# Reading an Antibody Interface: Mutations Against a Clostridium HTH Protein

## The target and the starting design

The target was an HTH (helix-turn-helix) domain-containing protein from Clostridium, a fold best known for binding DNA. The binder was an antibody Fv, with a heavy chain (HC) and a light chain (LC). All the structures and all the verdicts on binding below came from computation; nothing was measured in a laboratory.

Target sequence: MALTFTKRKEEIYNFIVEYRDEYGFPPSVREIGDKVNIKSTSTVHQHLHSLERLGYIKIFKAVPRGIQVLERPKDK

Starting design, heavy then light chain: VH: QVQLVQSGAEVKKPGSSVKVSCKASGYTFTDYLMHWVRQAPGQGLEWMGWIHAGNGNTQYNEKFKGRVTITADKSTSTAYMELSSLRSEDTAVYYCARNFYGKRYWGQGTTVTVSS VL: DIQMTQSPSSLSASVGDRVTITCKASQNIVFKLAWYQQKPGKAPKSLISSASSLQSGVPSRFSGSGSGTDFTLTISSLQPEDFATYFCQQRLRSPWTFGQGTKVEIK

Structure prediction before any mutation:
């Protein structure tokens, strides 16, 4: 099946892409947490790693705003 | 409250350049991208590029291959798009636009006519 | 570049009709698809983002669906103010390409 997005992951992914189109760079983990009402940065990181594992983003560790939207996301 | 007000219509000869302005108000100009999009008569829309008004970073559609230059003047909250080596195919309405929470806000458009 | 193909290119409809416009992407764009409405002499107006998210102030008769490569804009009951040209745009990656448009005309 094509998409295993939970509603939470969909919200995070949409925010990352929209933020890039608005500002020209990706959001911070804290900004993501604020958008989706998740206070724990470790919980936000868990969602981000899930999105990376699914092939929708790439995460660059130790880089501020180190999130890249993948241009050829995996199909189902 | 967001307003994007563009300069007036222009008639240009092939081979010349045009510079369209877009004055922004109602938001912090330097925080956001300003996009430029054009529409030829009876045609669809074509993204040309963007500038981040605060840091000057740009991205351009490769189709225009160095003919487009996008700049911003922070002191007047005005973005500019200059298109050089004009051809008749460049006759279009040129729009500035900015995104905010998934919605796109557009200027009123600037008609540029290229004819000999 | 990701090509966006709309169909039909035009259609004629009456007030009250259900109208469906499709947009097909040449590559998977997940659900990063926007819809715009444009009336003659006016700038485009945002209707829908991310395939199905209705923008504020847009009437609920407008809806969007789809993911991957196939997307649909539906107007459940066409109103006189809905006669316009509709465009899709992919928002996944630059260049941010648009469909060629669908003109909705009064029958």
């Amino acid at each position: 099946m094509a998409l295993t997005f939970t509603k939470r992951k969909e919200e995070i992914y949409n925010f990352i892409v929209e933020y890039r189109d608005e500002y020209g760079f990706p959001p911070s983990v804290r900004e993501i947490g604020d958008k989706v009402n998740i206070k724990s940065t470790s919980t936000v990181h868990q969602h981000l790693h899930s999105l990376e594992r699914l092939g929708y983003i790439k995460i660059f560790k130790a880089v501020p705003r180190g999130i890249q939207v993948l241009e050829r996301p995996k199909d189902k | 409250q967001v307003q994007l007000v563009q300069s007036g219509a222009e008639v240009k000869k092939p081979g010349s350049s045009v510079k369209v302005s877009c004055k922004a108000s109602g938001y912090t100009f330097t925080d956001y991208l300003m996009h430029w999009v054009r529409q030829a008569p009876g045609q669809g829309l074509e993204w040309m590029g963007w500038i981040h008004a605060g840091n000057g970073n740009t991205q351009y559609n490769e189709k225009f291959k160095g003919r487009v230059t996008i700049t911003a003047d922070k002191s007047t909250s005005t973005a500019y798009m200059e298109l050089s080596s004009l051809r008749s195919e460049d006759t279009a309405v040129y729009y500035c636009a900015r995104n905010f929470y998934g919605k796109r806000y557009w200027g009123q458009g600037t008609t540029v006519t290229v004819s000999s | 570049d990701i090509q966006m193909t709309q169909s039909p290119s035009s259609l004629s409809a009456s007030v009250g009709d259900r109208v469906t416009i499709t947009c097909k992407a040449s590559q998977n764009i997940v659900f990063k698809l926007a819809w715009y409405q444009q009336k003659p002499g006016k700038a485009p107006k945002s209707l829908i983002s991310s395939a199905s998210s209705l923008q504020s102030g847009v009437p609920s008769r407008f809806s969007g669906s789809g993911s991957g490569t196939d997307f649909t804009l539906t107007i459940s009951s066409l109103q006189p103010e809905d006669f316009a040209t509709y465009f899709c745009q992919q928002r996944l990656r630059s260049p941010w390409t648009f469909g060629q448009g669908t003109k909705v005309e009064i029958k």

Residues were numbered sequentially along each chain, not by an antibody scheme. Binder residues carry the label HC or LC; the others belong to the target.

In the starting model, the heavy chain sat over the end of a target helix and the turn after it, from Asp21 to Gly24. HC Leu33 paired backbone to backbone with Glu22, while the side chains of HC His35 and HC Asn99 hydrogen-bonded to the backbone of Asp21. The light chain lay along the same helix and reached a loop near the target's C-terminus. There LC Phe31 touched Phe5, Glu10, Tyr13 and Asn14, LC Arg91 formed a salt bridge with Asp21, and LC Val30 rested against Tyr13, Tyr56 and Pro73. The patch was mixed: acidic at Glu18, Asp21 and Glu22, basic at Arg20 and Arg72, with nonpolar and aromatic residues between.

## HC L33M, HC F100W and LC L92I

The first mutant changed three residues. HC Leu33, in CDR-H1, held its backbone pairing with Glu22 and lay against Glu22, Tyr23 and Gly24. HC Phe100, in CDR-H3, made only slight contact with Glu22. LC Leu92, in CDR-L3, touched Pro73 and hydrogen-bonded through its backbone to Arg20.

The trio was predicted to impair binding severely, and the starting design remained the working design. The model found no placement it could trust, so there were no new contacts to interpret. With three mutations made together, the loss could not be assigned to any one of them.

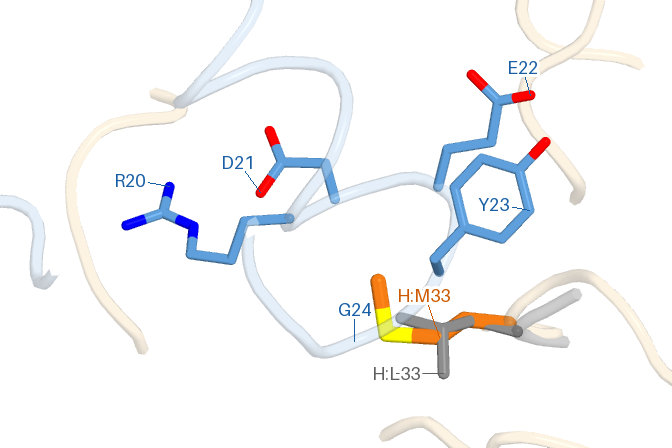
Close-up of HC L33M laid onto the earlier design's pose, with the old side chain in gray, the new one in orange and the target's Arg20, Asp21, Glu22, Tyr23 and Gly24 in blue. Only one of the repeated predictions is pictured each time, with dashes for its possible hydrogen bonds; the description keeps to bonds found in a majority of the models.

## LC K32V

LC Lys32, in CDR-L1, lay against Tyr13 and Val17 on the target helix and hydrogen-bonded to Asn14. This mutation replaced its long, charged side chain with a short, nonpolar one.

It was computed to be favorable, and the mutant became the working design. LC Val32 kept the contacts with Tyr13 and Val17 but gave up the hydrogen bond to Asn14. A likely reason is that a compact, uncharged side chain suited the space beside Val17 better than a lysine, which must shed water to pack there.

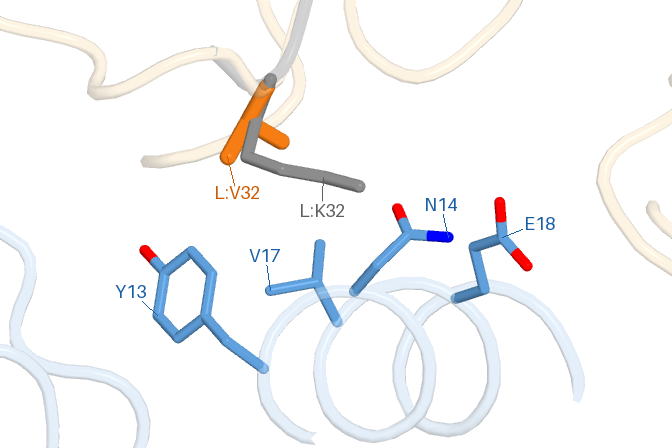
Close-up of LC K32V with the target's Tyr13, Asn14, Val17 and Glu18.

## HC Y101L and LC R93A

HC Tyr101, in CDR-H3, hydrogen-bonded to Glu22 through its backbone. LC Arg93, in CDR-L3, touched Glu71 but sat close to Arg72, which carries the same positive charge.

The modelled interaction got stronger, and both mutations were carried forward. HC Leu101 kept the backbone hydrogen bond, LC Ala93 still touched Glu71, and HC Asn99 now packed against Asp21. Relief of the like charge near Arg72 may have helped, but the mutations came as a pair and the contacts did not settle the matter.

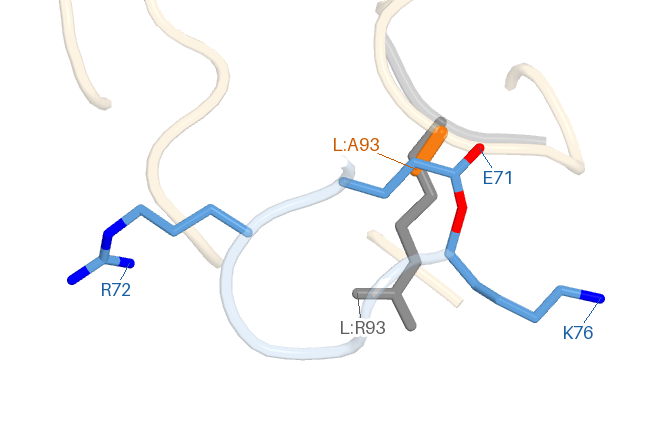
Close-up of LC R93A with the target's Glu71, Arg72 and Lys76.

## HC R104Y and LC W96L

HC Arg104, in CDR-H3, had no lasting contact with the target. LC Trp96, in CDR-L3, only grazed Arg20.

Predicted binding was essentially unchanged, so the working design stayed as it was. HC Tyr104 gained a hydrogen bond to Asp21, and LC Leu96 made slight contact with the same residue. HC Asn99 and LC Arg91 also formed polar contacts with Asp21. Why these additions brought no clear predicted gain was not evident from the contacts.

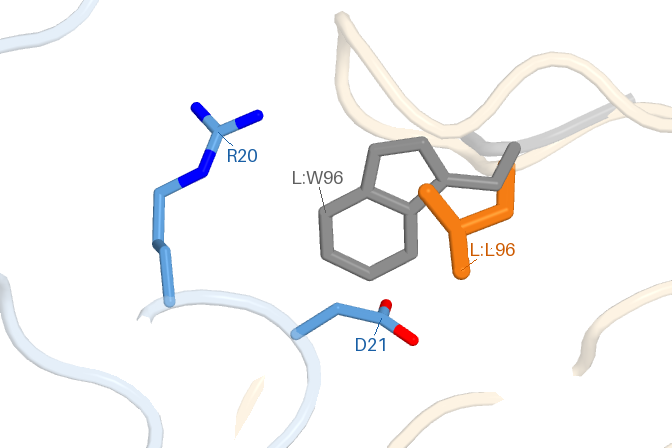
Close-up of LC W96L with the target's Arg20 and Asp21.

## HC L33Q and LC N28Y

HC Leu33 still paired with the backbone of Glu22 and covered Glu22, Tyr23 and Gly24. LC Asn28, in CDR-L1, had no steady partner on the target.

This pair was computed to be neutral, and neither mutation was kept. HC Gln33 retained every one of the leucine's contacts, LC Tyr28 reached Pro73 and Asp75, and HC Asn99 gained a hydrogen bond to the backbone of Asp21. The backbone pairing at HC 33 does not depend on the side chain's polarity, which may be why glutamine was tolerated in the model.

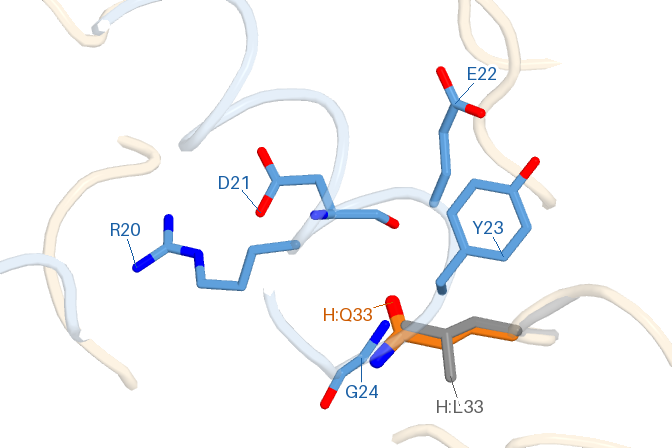
Close-up of HC L33Q with the target's Arg20, Asp21, Glu22, Tyr23 and Gly24.

## HC R104Y, LC V32A and LC W96L

This mutant combined the earlier HC R104Y and LC W96L with a new mutation, LC V32A. In the working design, LC Val32 touched Tyr13 and Val17, HC Arg104 had no steady contact, and LC Trp96 grazed Arg20.

The combination was predicted to improve binding, and all three mutations entered the working design. HC Tyr104 hydrogen-bonded to Asp21 and packed against it, while HC Asn99 hydrogen-bonded to both Glu18 and Asp21. LC Ala32 made only slight contact with Val17. Since the other two mutations had been neutral without it, LC V32A probably tipped the balance in their company. The small alanine may simply have fitted closer to the helix, although its own contacts shrank.

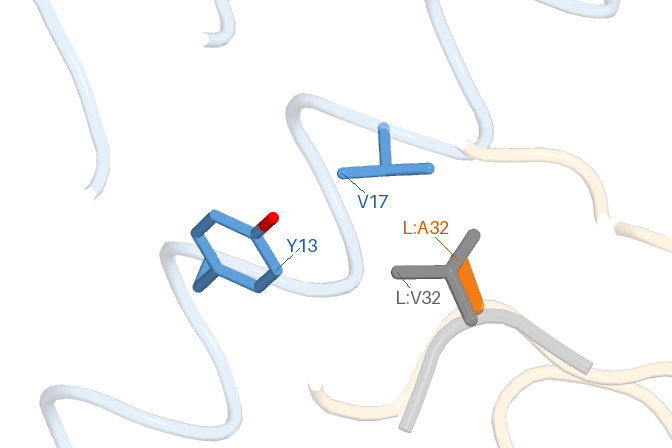
Close-up of LC V32A with the target's Tyr13 and Val17.

## HC L101Y, LC A93R and LC L96Y

Two of these mutations restored starting residues. HC Leu101 offered Glu22 a backbone hydrogen bond, LC Ala93 touched Glu71, and LC Leu96 grazed Asp21.

No real change was predicted, and the working design was retained. HC Tyr101 kept the backbone bond, LC Arg93 touched Glu71 and Arg72 despite the like charge, and LC Tyr96 grazed Arg20. That the arginine returned at no clear predicted cost weakened the case for charge relief as the source of the earlier gain.

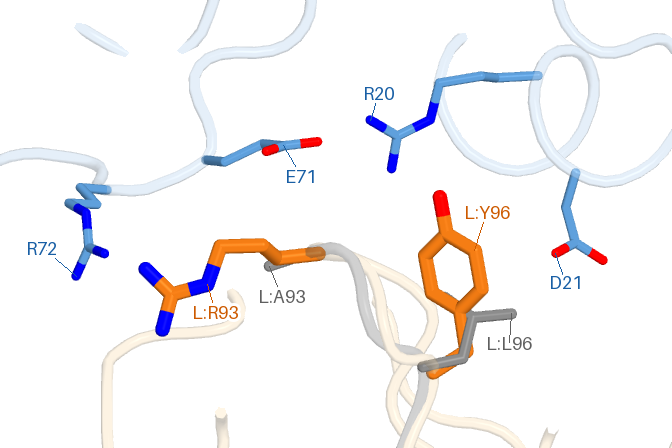
Close-up of LC A93R and LC L96Y with the target's Arg20, Asp21, Glu71 and Arg72.

## HC Y104W and LC R91Y

HC Tyr104 hydrogen-bonded to Asp21 and packed against it. LC Arg91, in CDR-L3, formed salt bridges with Glu18 and Asp21, and its backbone hydrogen-bonded to Arg20.

A large predicted loss followed, and the working design stood. No reliable placement emerged for either new side chain. Tyrosine carries no positive charge to answer Glu18 and Asp21, a plausible reason for the loss, but HC Y104W could have contributed.

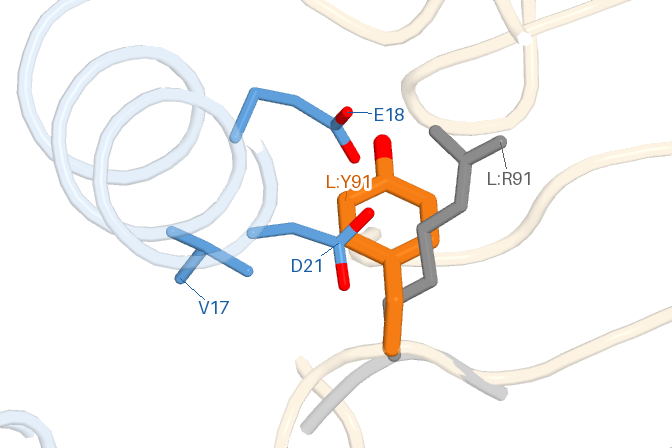
Close-up of LC R91Y laid onto the earlier design's pose, with the target's Val17, Glu18 and Asp21.

## HC Y32R and LC N28S

HC Tyr32, in CDR-H1, lay against Glu22 and Tyr23. LC Asn28 by now touched Pro73.

The modelled interaction came out level, and the working design was not altered. HC Arg32 kept the tyrosine's contacts and added a salt bridge with Glu22 and a hydrogen bond to Tyr23, while LC Ser28 only brushed Pro73 and Asp75. The water an arginine gives up to form a salt bridge may have offset the benefit.

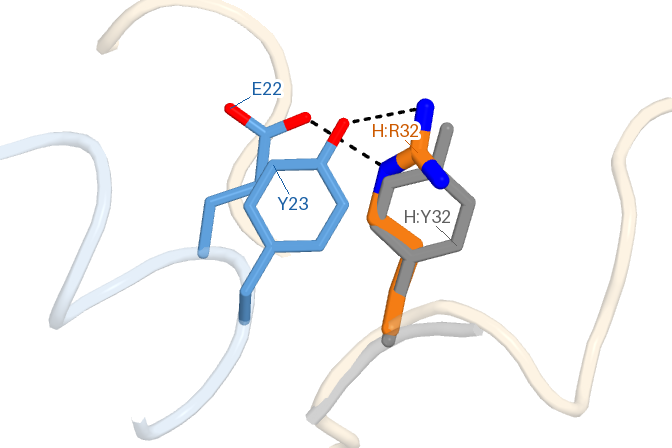
Close-up of HC Y32R with the target's Glu22 and Tyr23.

## HC L101G

HC Leu101 met Glu22 through a backbone hydrogen bond. This single mutation removed its side chain entirely.

Predicted binding held steady, and the leucine was kept. HC Gly101 made the same backbone bond, and HC Arg98 gained a salt bridge with Glu22. The likely reason is plain: the contact that mattered here did not come from the side chain.

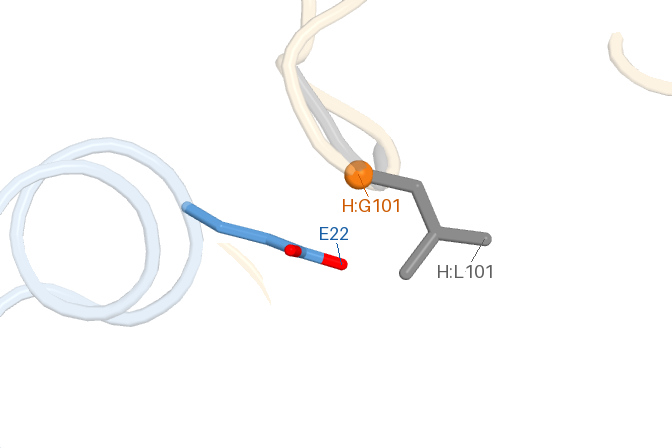
Close-up of HC L101G with the target's Glu22.

## HC L101G, LC F31N and LC S50R

Here the same glycine mutation was joined by two in the light chain. LC Phe31, in CDR-L1, touched Phe5, Glu10 and Asn14, and LC Ser50, in CDR-L2, touched Asn14.

The trio was computed to be unfavorable, and none of it was adopted. LC Asn31 hydrogen-bonded to Asn14 but lost Phe5 and Glu10. LC Arg50 gained a salt bridge with Glu18, yet across the interface HC His35 lost its hydrogen bond to the backbone of Asp21, and HC Asn99 lost its bond to Glu18. As HC L101G had been neutral alone, suspicion fell on the light-chain pair. A small polar asparagine is a poor stand-in for an aromatic ring beside Phe5, though LC S50R was not tested apart.

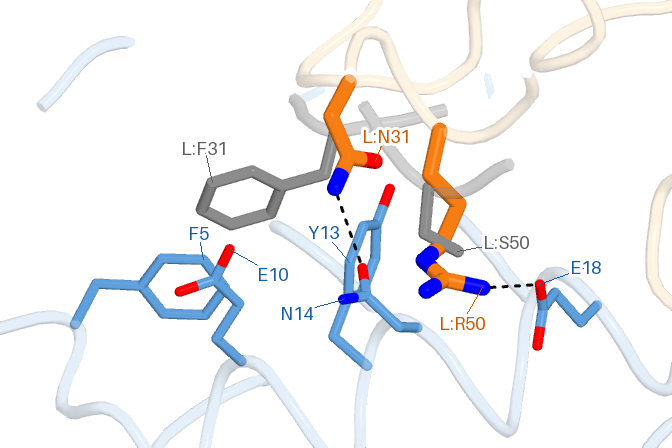
Close-up of LC F31N and LC S50R with the target's Phe5, Glu10, Tyr13, Asn14 and Glu18.

## HC Y32V, LC Q27W and LC V30W

HC Tyr32 covered Glu22 and Tyr23. LC Gln27, in CDR-L1, hydrogen-bonded to the backbone of Glu71 and to Arg72. LC Val30, in the same loop, touched Leu3, Phe5, Tyr13, Tyr56 and Pro73.

This mutant brought a predicted loss, and the working design continued unchanged. HC Val32 kept its contacts, but LC Trp27 merely packed against Arg72, and LC Trp30 lost Leu3 and Phe5. HC Arg98 gained a salt bridge with Glu22, while HC Trp50 let go of Gly24. The loss of LC Gln27's hydrogen bonds is one likely cause, but the three mutations were not separated.

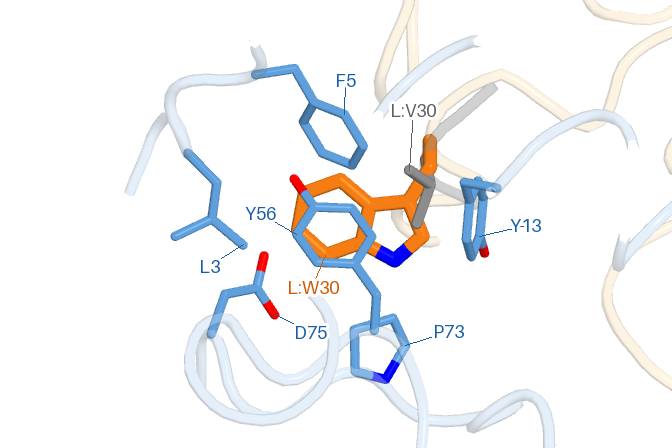
Close-up of LC V30W with the target's Leu3, Phe5, Tyr13, Tyr56, Pro73 and Asp75.

## HC N99D

HC Asn99, in CDR-H3, hydrogen-bonded to Glu18 and Asp21 and packed against Glu22. The mutation was nearly the same size but introduced a negative charge.

Binding was predicted to be impaired severely, and the asparagine stayed. HC Asp99 sat near the like-charged Asp21, and the modelled pose shifted. HC His35 and HC Tyr104 lost their hydrogen bonds to Asp21, and HC Trp50 its contact with Gly24. Because this mutation stood alone, the loss was its own, probably through charge repulsion in an acidic patch.

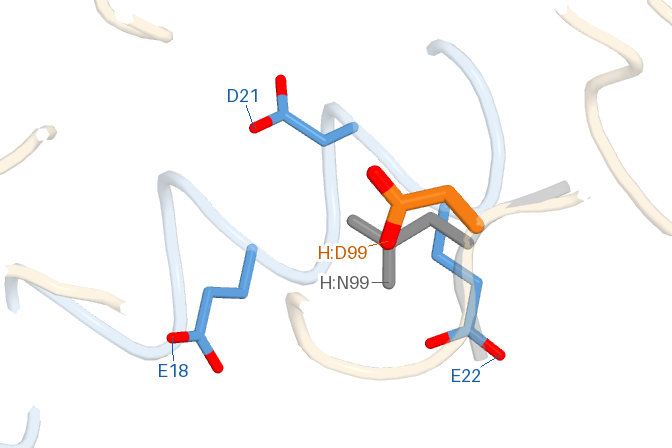
Close-up of HC N99D with the target's Glu18, Asp21 and Glu22.

## HC R98Q and LC R91Y

LC R91Y returned with a different partner. HC Arg98, in CDR-H3, only grazed Glu22, whereas LC Arg91 held its salt bridges with Glu18 and Asp21.

Once more the modelled interaction got much weaker, and the working design was unaffected. Neither new side chain could be placed with confidence. Loss of the positive charge at LC 91 was the feature shared with the earlier failure, though each time another mutation came with it.

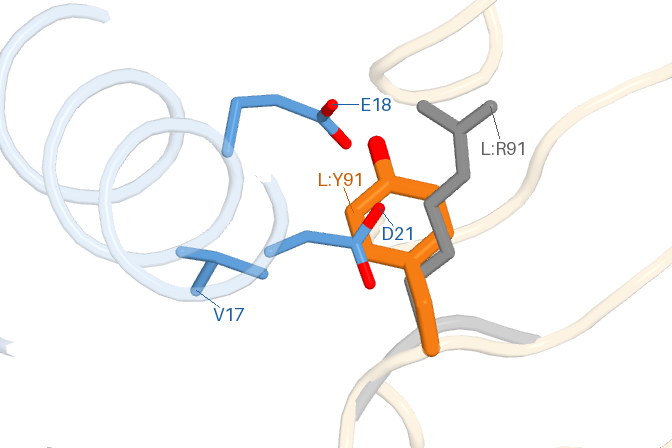
Close-up of LC R91Y laid onto the earlier design's pose, with the target's Val17, Glu18 and Asp21.

## HC L101A

HC Leu101 was trimmed again, this time to alanine. Its contact with Glu22 was still the backbone hydrogen bond.

The mutation was computed to be neutral, and leucine remained. HC Ala101 kept the bond, and HC Arg98 again formed a salt bridge with Glu22. This fitted the view that the side chain at HC 101 contributed little.

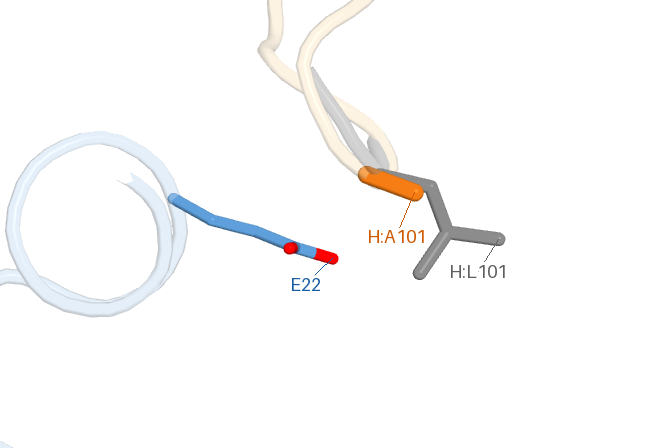
Close-up of HC L101A with the target's Glu22.

## HC Y32L and LC V30L

HC Tyr32 lay against Glu22 and Tyr23, and LC Val30 against Leu3, Phe5, Tyr13, Tyr56 and Pro73.

No meaningful difference was predicted, so neither mutation was taken up. HC Leu32 kept both contacts. LC Leu30 lost Leu3 and Phe5 but held Tyr13, Tyr56 and Pro73, and LC Asn28 gained a hydrogen bond to the backbone of Lys74. Both new side chains were still nonpolar, which may explain why they were tolerated in the model.

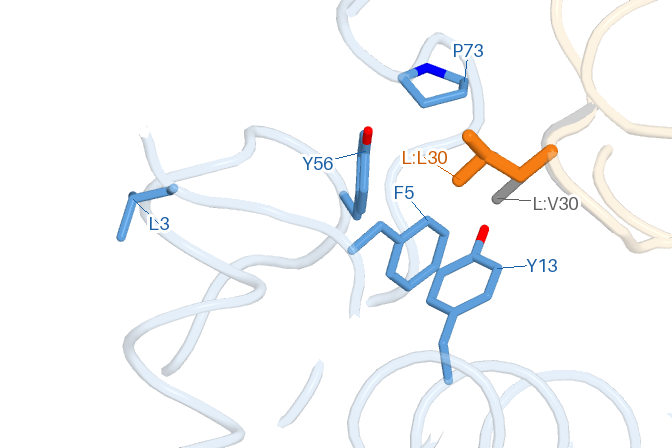
Close-up of LC V30L with the target's Leu3, Phe5, Tyr13, Tyr56 and Pro73.

## The final design

The best design overall was the mutant that brought in LC V32A with HC R104Y and LC W96L. Relative to the start it carried HC Y101L, HC R104Y, LC K32A, LC R93A and LC W96L. It was predicted to bind far better than the starting design, in a pose the model held with confidence.

Final design, heavy then light chain: VH: QVQLVQSGAEVKKPGSSVKVSCKASGYTFTDYLMHWVRQAPGQGLEWMGWIHAGNGNTQYNEKFKGRVTITADKSTSTAYMELSSLRSEDTAVYYCARNFLGKYYWGQGTTVTVSS VL: DIQMTQSPSSLSASVGDRVTITCKASQNIVFALAWYQQKPGKAPKSLISSASSLQSGVPSRFSGSGSGTDFTLTISSLQPEDFATYFCQQRLASPLTFGQGTKVEIK

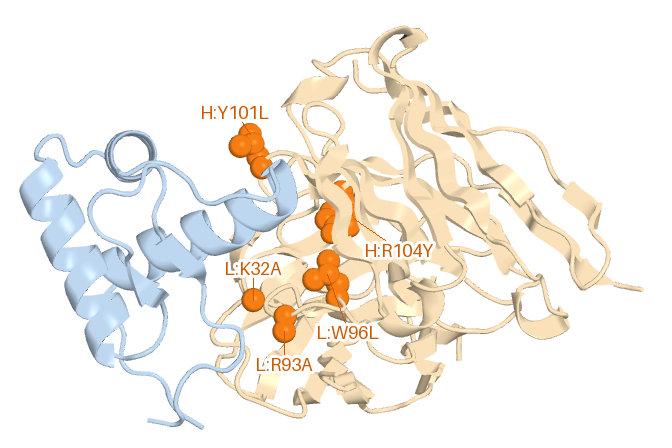
The whole final complex, with the target in pale blue, the binder in pale orange and the side chains that differ from the start as orange spheres.

## What this target wants from a binder

The predictions favored a binder that answers the acidic patch at Glu18, Asp21 and Glu22 without adding negative charge. The clearest case was HC 99, where a neutral asparagine served well and aspartate alone brought a large predicted loss. At LC 91 they favored arginine, which bridges Glu18 and Asp21; tyrosine failed there twice, though never by itself.

Beside Tyr13 and Val17, LC 32 called for a small, uncharged side chain: valine was predicted to be better than lysine, and alanine better still in the company tested. LC 31 seemed to want an aromatic ring near Phe5, and LC 27 a side chain able to hydrogen-bond near Glu71 and Arg72, but both lessons rest on combined mutations. LC 30 accepted leucine in place of valine, while tryptophan appeared only in a losing trio.

Other positions were more forgiving. HC 101 worked through its backbone, and tyrosine, leucine, alanine and glycine all preserved that bond. HC 32 accepted arginine or leucine without clear predicted change, and LC 93 accepted arginine or alanine in the final background. HC 33 kept its backbone pairing with glutamine, although methionine there was part of a mutant that failed badly.

The broader lesson is to protect the polar anchors around Asp21, keep the light chain compact against the helix, and avoid counting contacts as if each were a gain. Several mutants added a salt bridge or hydrogen bond with no predicted benefit.